A minibinder for a bacterial NADH:ubiquinone oxidoreductase 30kDa subunit domain-containing protein

The surface that the binder covers is an exposed stretch of β-sheet, bordered by the target's N-terminal tail, a helix and several loops. It mixes hydrophobic side chains with polar and charged ones. The target is a bacterial NADH:ubiquinone oxidoreductase 30kDa subunit domain-containing protein, and the binder is a 77-residue miniprotein with four strands and a helix.

Target sequence: MTINPQINIKEVTLDNVVEEIKNFYDENSWHYITVNATDLGGKLQIDWLFSKYKDKNIIQIFRIPEVNYDAKIPSIVGMIPSAWLSEWELADLFGLDVENAATGVFIAPDAPKAPLRKDGSWEK

Starting binder: GLFYVYNYQKGKVYIHLKIWKVEAEDPDDDDLYVIKLYYRDKDGDITSKFYFPLSNDDDEVLDFAQELIDEAKEIVN

Modelled complex:
């Protein structure tokens, strides 16, 4: 088992992350992994993660170091259709206003959020 | 896709670990795993780390994740 990746972190902002990823992303070269939020004591760090198909030791992270919980998070679904699920999970887990999840029809499976099910054990 | 989730909470202490598995296109290559470890101790101090193991054995990665969880439990308690 090898755990020595080359991690490239590019600091981005809410205003530029979609364009930064657009200029970087090539579906033949990069695999989209997920978007993740980390609570750092009342503020959130948000990371978009990619691995290189030809060299999985290369990980690219686009990082917003600090956002408020009330921030509107942009969506990359227009570029990467499969990102919908990770963005929906992000909105659910942190209650974040993610583009598309907040603008109209909330398209969730009938697996409701923990606060909405009094007896759902999967909510834990 | 999402491969494994672990949660532990006792009072203010919290440990959360997630693993995503990215299968290799070439079956001769190892798979990529992405581990996110987050824990908060009783004083409110937060640790957050990523790990990116390459392995052809799910159990090897789960054993490594369990070691991370065990270490976190020692730190937070």
């Amino acid at each position: 088992m090898t755990i020595n990746p080359q991690i490239n972190i590019k600091e981005v902002t809410l205003d530029n992350v979609v364009e930064e990823i657009k200029n970087f992303y090539d579906e033949n070269s990069w695999h989209y992994i997920t978007v993740n939020a980390t609570d750092l004591g009342g503020k959130l760090q948000i990371d978009w993660l990619f691995s290189k198909y030809k060299d999985k030791n290369i990980i690219q992270i686009f990082r917003i170091p600090e956002v408020n919980y009330d921030a509107k998070i942009p969506s990359i679904v227009g570029m990467i259709p499969s990102a919908w699920l990770s963005e929906w999970e992000l909105a659910d887990l942190f209650g974040l206003d993610v583009e598309n999840a907040a603008t109209g029809v909330f398209i969730a499976p009938d697996a409701p959020k923990a606060p909405l099910r009094k007896d759902g054990s999967w909510e834990k | 896709g999402l491969f494994y989730v672990y949660n532990y909470q006792k009072g203010k202490v919290y440990i959360h670990l997630k693993i995503w598995k990215v299968e290799a296109e070439d079956p001769d290559d190892d798979d990529l795993y992405v581990i996110k470890l987050y824990y908060r101790d009783k004083d409110g101090d937060i640790t957050s780390k990523f790990y990116f193991p390459l392995s052809n054995d799910d159990d090897e990665v789960l054993d490594f994740a369990q070691e991370l969880i065990d270490e976190a439990k020692e730190i937070v308690n």

All structures and rankings here come from computation, and none from measurement. Each round mutates the template, meaning the best design so far, and mutations carry forward only when the variant ranks higher.

Round 1 makes E60D in the binder's helix, where the glutamate rests against target M1. The ranking is essentially unchanged. The shorter aspartate has no steady partner on the target, which suggests that this peripheral contact counts for little.

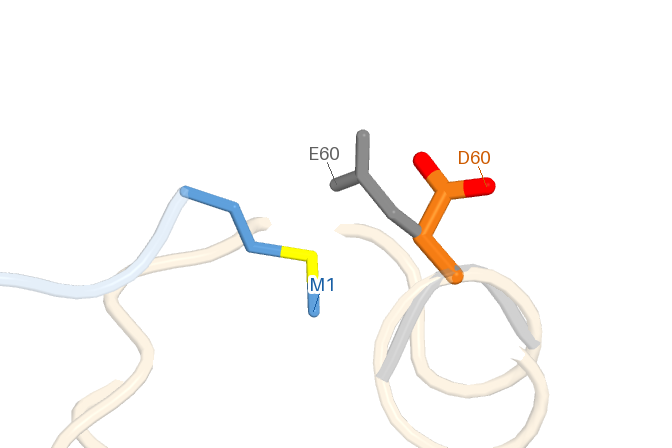
E60D near target M1, with the old binder laid onto the new pose, the old side chain gray, the new one orange and the target blue. In every panel, a dashed line is a polar contact in that particular model; the text counts only contacts that most of the models share.

Round 2 combines Y14F in strand 2 with P53Y in strand 4. The old tyrosine has no steady contact, while the proline touches target M1 and I3. The variant ranks far higher and becomes the template. The pose shifts: F14 meets target L116 and W122, Y53 lies against target M1 and T2, and binder K18 reaches target E89. Phenylalanine may suit the hydrophobic patch, and removing proline may help the strand, but the paired change cannot assign credit.

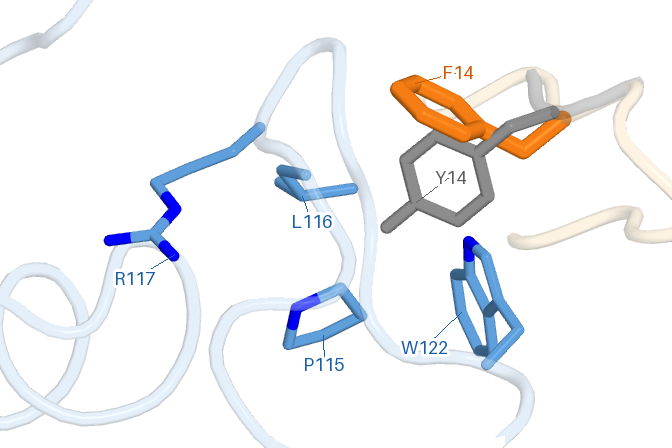
Y14F with target P115, L116, R117 and W122, the old binder laid onto the new pose.

Round 3 tries F50M in strand 4, where the ring lies on target N36 and L49. This design ranks lower. Methionine keeps L49 but loses N36, and binder K36 loses its hydrogen bonds to target N36 and A37. In this template, the ring may help hold the middle of the interface together.

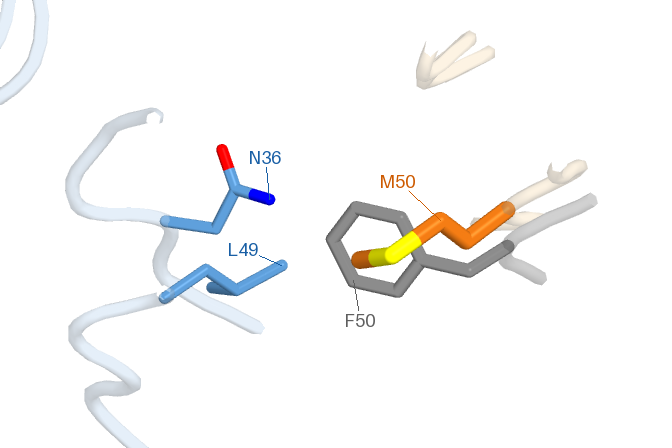
F50M beside target N36 and L49.

Round 4 makes K18S in strand 2, replacing a lysine that forms a salt bridge with target E89. The variant outperforms the template in silico and replaces it. Serine hydrogen-bonds to E89, while binder L2, V5 and N7 gain contacts with target F106. The shorter side chain plausibly lets strand 1 settle against that loop while still giving the glutamate a partner.

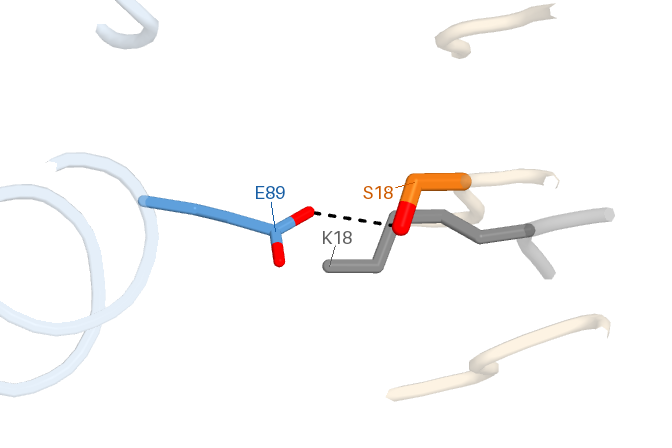
K18S beside target E89.

Round 5 removes a charge with D31N, at a strand 3 position that only grazes target K56. The rank holds steady. Asparagine is just as marginally involved, so the charge seems unimportant here.

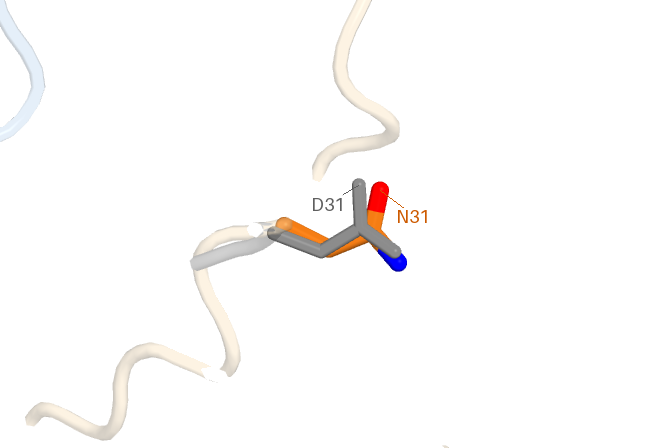
D31N, with no target residue close enough to be drawn.

Round 6 applies F50M to the template containing S18, in which the ring touches target N36 alone. The variant ranks better, and M50 is kept. Methionine spans target N36 and L49, and binder Y38 gains a hydrogen bond to the backbone of target A37. In both comparisons at position 50, the preferred residue is the one reaching both N36 and L49, which may explain why the same mutation has opposite effects.

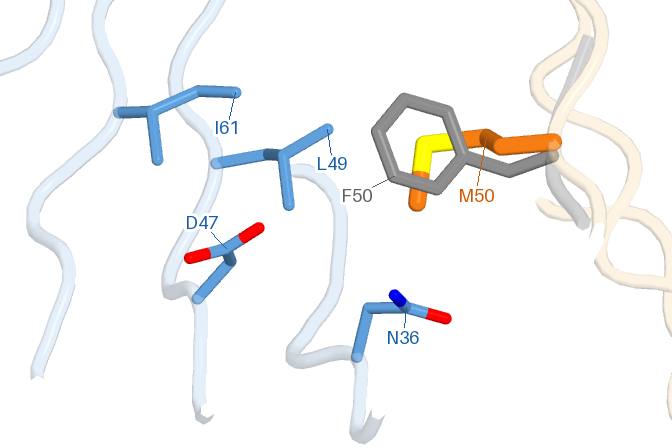
F50M among target N36, D47, L49 and I61.

Round 7 restores a hydroxyl with F14Y, where phenylalanine nestles among target L93, I107, P115 and L116. The two designs rank about equally. Tyrosine touches target P115 and W122, so either ring appears acceptable. This hints that P53Y matters more in round 2, although the template has changed since.

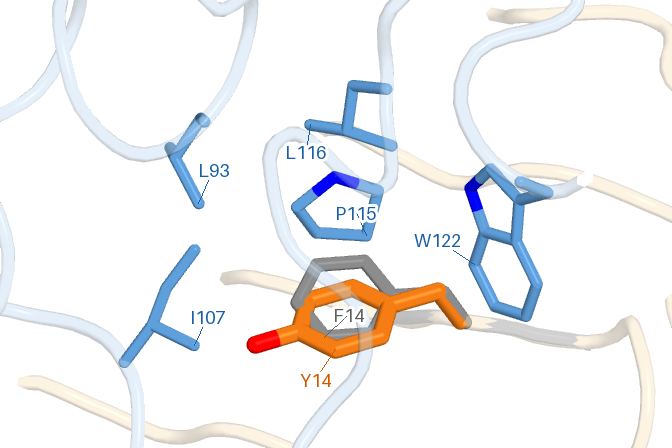
F14Y with target L93, I107, P115, L116 and W122.

Round 8 pairs Y53L in strand 4 with F64M in the helix. The tyrosine touches target M1 and T2, and the phenylalanine touches T2. There is no clear change in rank. Leucine retains M1 and methionine only brushes T2, suggesting that neither position needs an aromatic ring.

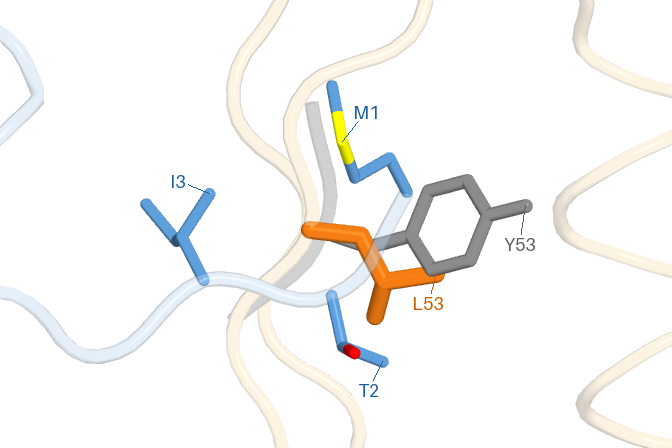
Y53L beside target M1, T2 and I3.

Round 9 introduces Q9W in strand 1 and G44Y in strand 4. The glutamine contacts target P112, and the glycine backbone hydrogen-bonds to target K118. The variant ranks level with the template. Tryptophan adds target P115 and the backbone bond survives, but binder H16, D30 and Y38 lose contacts, perhaps offsetting the gain.

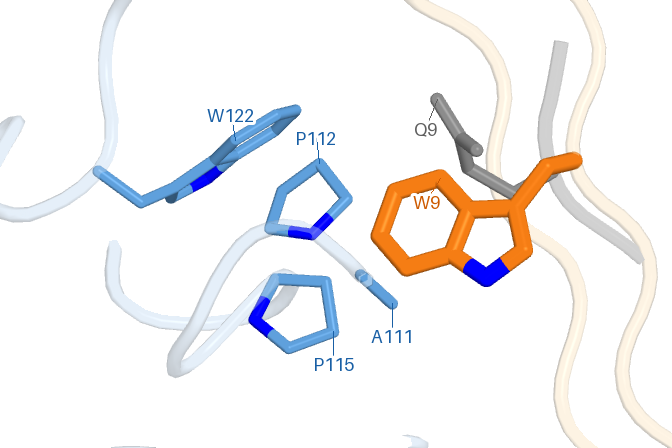
Q9W with target A111, P112, P115 and W122.

Round 10 makes A24T in a binder loop that hardly reaches target K56. The ranking stays much the same. Threonine also remains at the fringe, presumably too distant to use its hydroxyl.

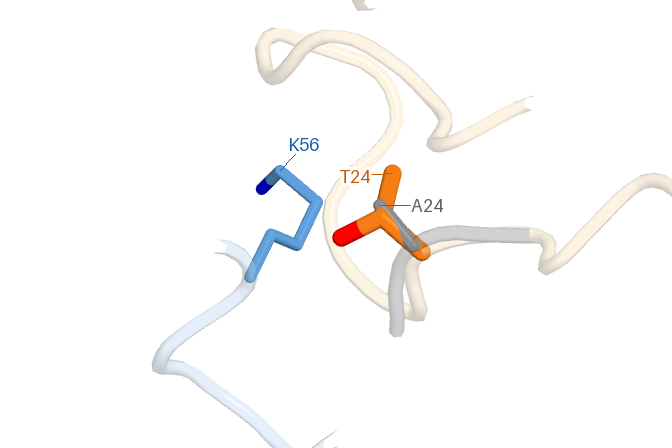
A24T near target K56.

Round 11 puts a charge into strand 3 with L32E, where leucine leans on target K56. The design ranks neither higher nor lower. Glutamate keeps that contact and hydrogen-bonds to target S51, and salt bridges appear elsewhere. The cost of taking charged groups out of water may cancel these additions.

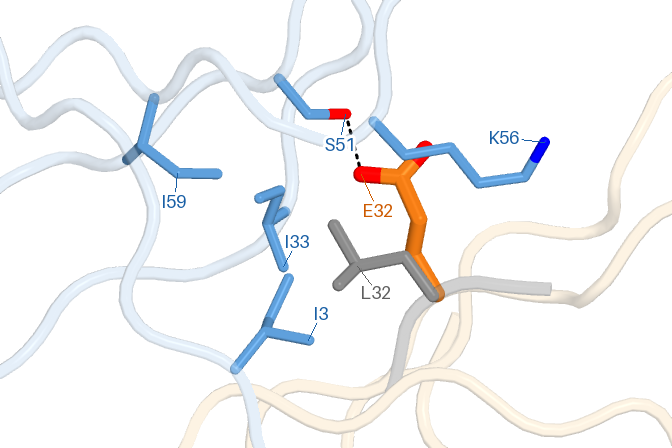
L32E among target I3, I33, S51, K56 and I59.

Round 12 combines V5L in strand 1 with R40F in strand 3. The valine touches target F106, while the arginine lies against target W122 and forms a salt bridge with target E123. The pair underperforms in silico. Leucine retains F106, but phenylalanine trades both of the arginine's partners for target K118. The lost salt bridge is a possible cause, though neither mutation is tested alone.

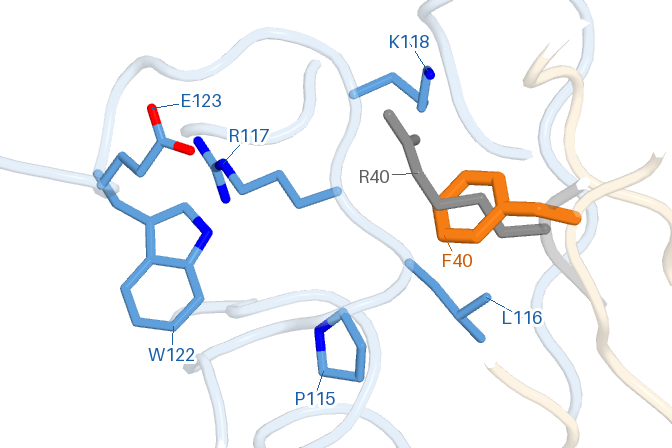
R40F with target P115, L116, R117, K118, W122 and E123.

Round 13 enlarges a strand 3 residue with V34W, where valine sits on target I33. The variant ranks far worse. Tryptophan touches target I33, T34 and L49, yet binder Y38 leaves target N36, binder I46 leaves target D39, and binder S48 loses its hydrogen bond to the backbone of target A37. The bulky ring probably wedges the sheets apart.

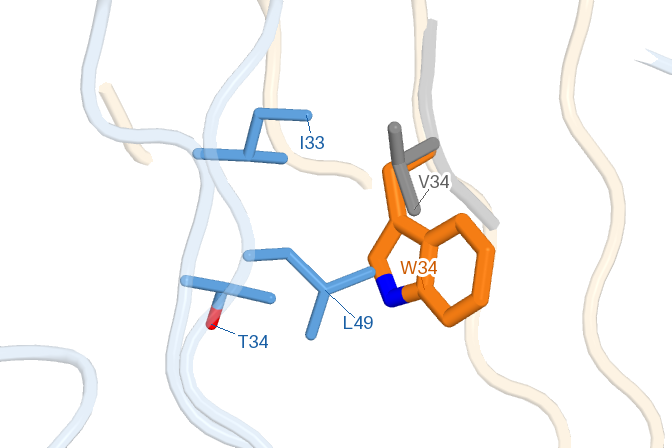
V34W against target I33, T34 and L49.

Round 14 tries K36R in strand 3. The lysine hydrogen-bonds to target T34 and the backbone of target V35, and pairs with target E89. Arginine ranks lower. It keeps those bonds and adds target N36, but the same contacts of binder Y38, I46 and S48 disappear as with V34W. Its broader head group likely crowds a site that lysine fits.

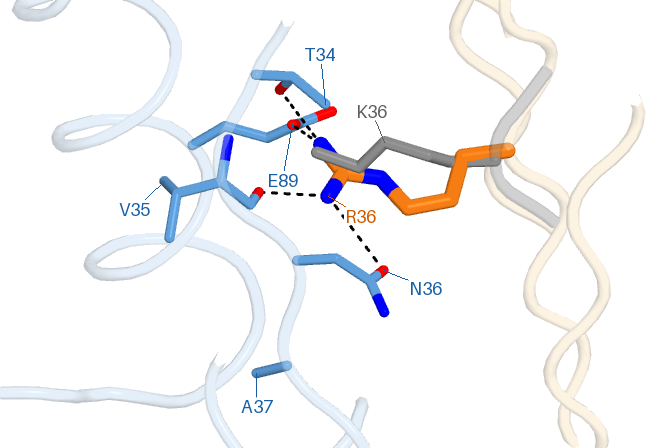
K36R with target T34, V35, N36, A37 and E89.

Round 15 removes a hydroxyl with Y53F, where the tyrosine rests on target M1 and T2. The result is a near tie. Phenylalanine keeps both contacts, so the hydroxyl seems dispensable.

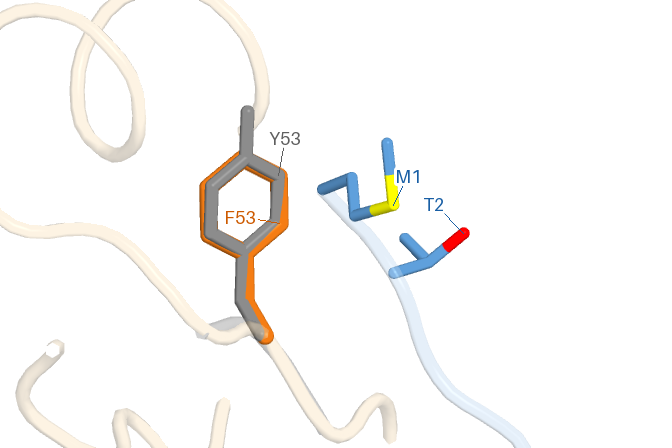
Y53F beside target M1 and T2.

Round 16 makes R40K, exchanging the arginine that contacts target W122 and E123. The variant ranks alongside the template. Lysine gives up both partners and hydrogen-bonds to the backbone of target P115. The salt bridge therefore looks replaceable, and its loss alone is unlikely to explain round 12.

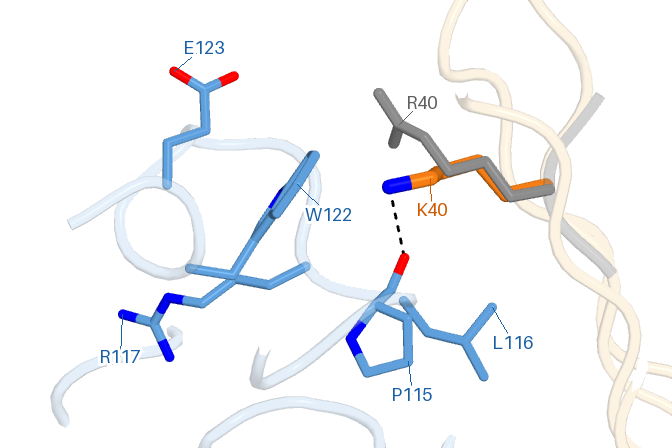
R40K with target P115, L116, R117, W122 and E123.

Round 17 joins R40E with S48A in strand 4. The arginine engages target W122 and E123, while the serine touches target T38 and hydrogen-bonds to the backbone of target A37. This design ranks far lower. Glutamate pairs with target K118 instead, alanine cannot make the serine's bond, and binder H16, Y38 and I46 lose contacts. Repulsion from target E123, the missing hydroxyl, or both may be responsible.

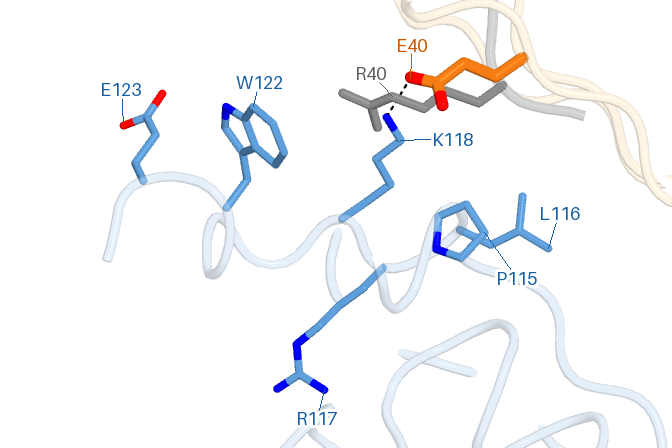
R40E with target P115, L116, R117, K118, W122 and E123.

The best design overall is the template from round 6, carrying Y14F, K18S, F50M and P53Y. It ranks far higher than the start, and its interface is predicted with confidence.

Final binder: GLFYVYNYQKGKVFIHLSIWKVEAEDPDDDDLYVIKLYYRDKDGDITSKMYFYLSNDDDEVLDFAQELIDEAKEIVN

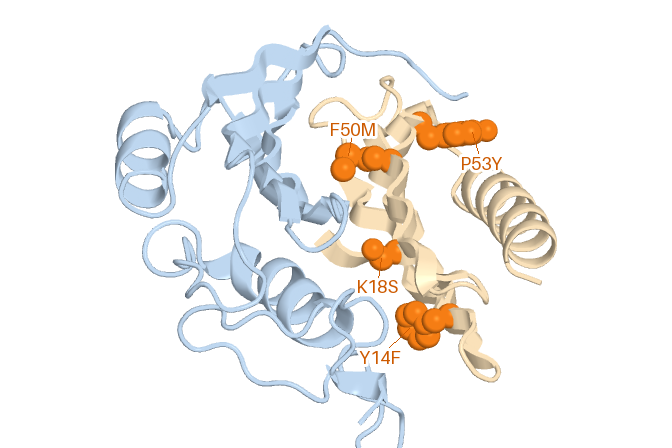
The final complex, with the target pale blue, the binder pale orange and the side chains that differ from the start as orange spheres.

The predictions favor a binder whose sheet lies close against the target's. At the center, that means a compact V34 on target I33, lysine at 36 between target T34 and E89, and a hydrophobic residue at 50 that reaches both target N36 and L49. Binder Y38, I46 and S48 engage the target strand from N36 to D39, and every lower-ranking variant loses some contact with that stretch.

Around this center, the models favor a small polar residue at 18 facing target E89, with strand 1 lying against target F106. They accept phenylalanine or tyrosine at 14 near target P115, and arginine or lysine at 40. Binder F52 and L54 pair through their backbones with the target's N-terminal tail, and between them tyrosine, phenylalanine or leucine serves in place of proline. The changes to avoid are extra bulk at 34 and 36 and, on the less certain evidence of paired mutations, an aromatic or acidic residue at 40 and loss of the hydroxyl at 48. Changes at the rim bring little predicted benefit.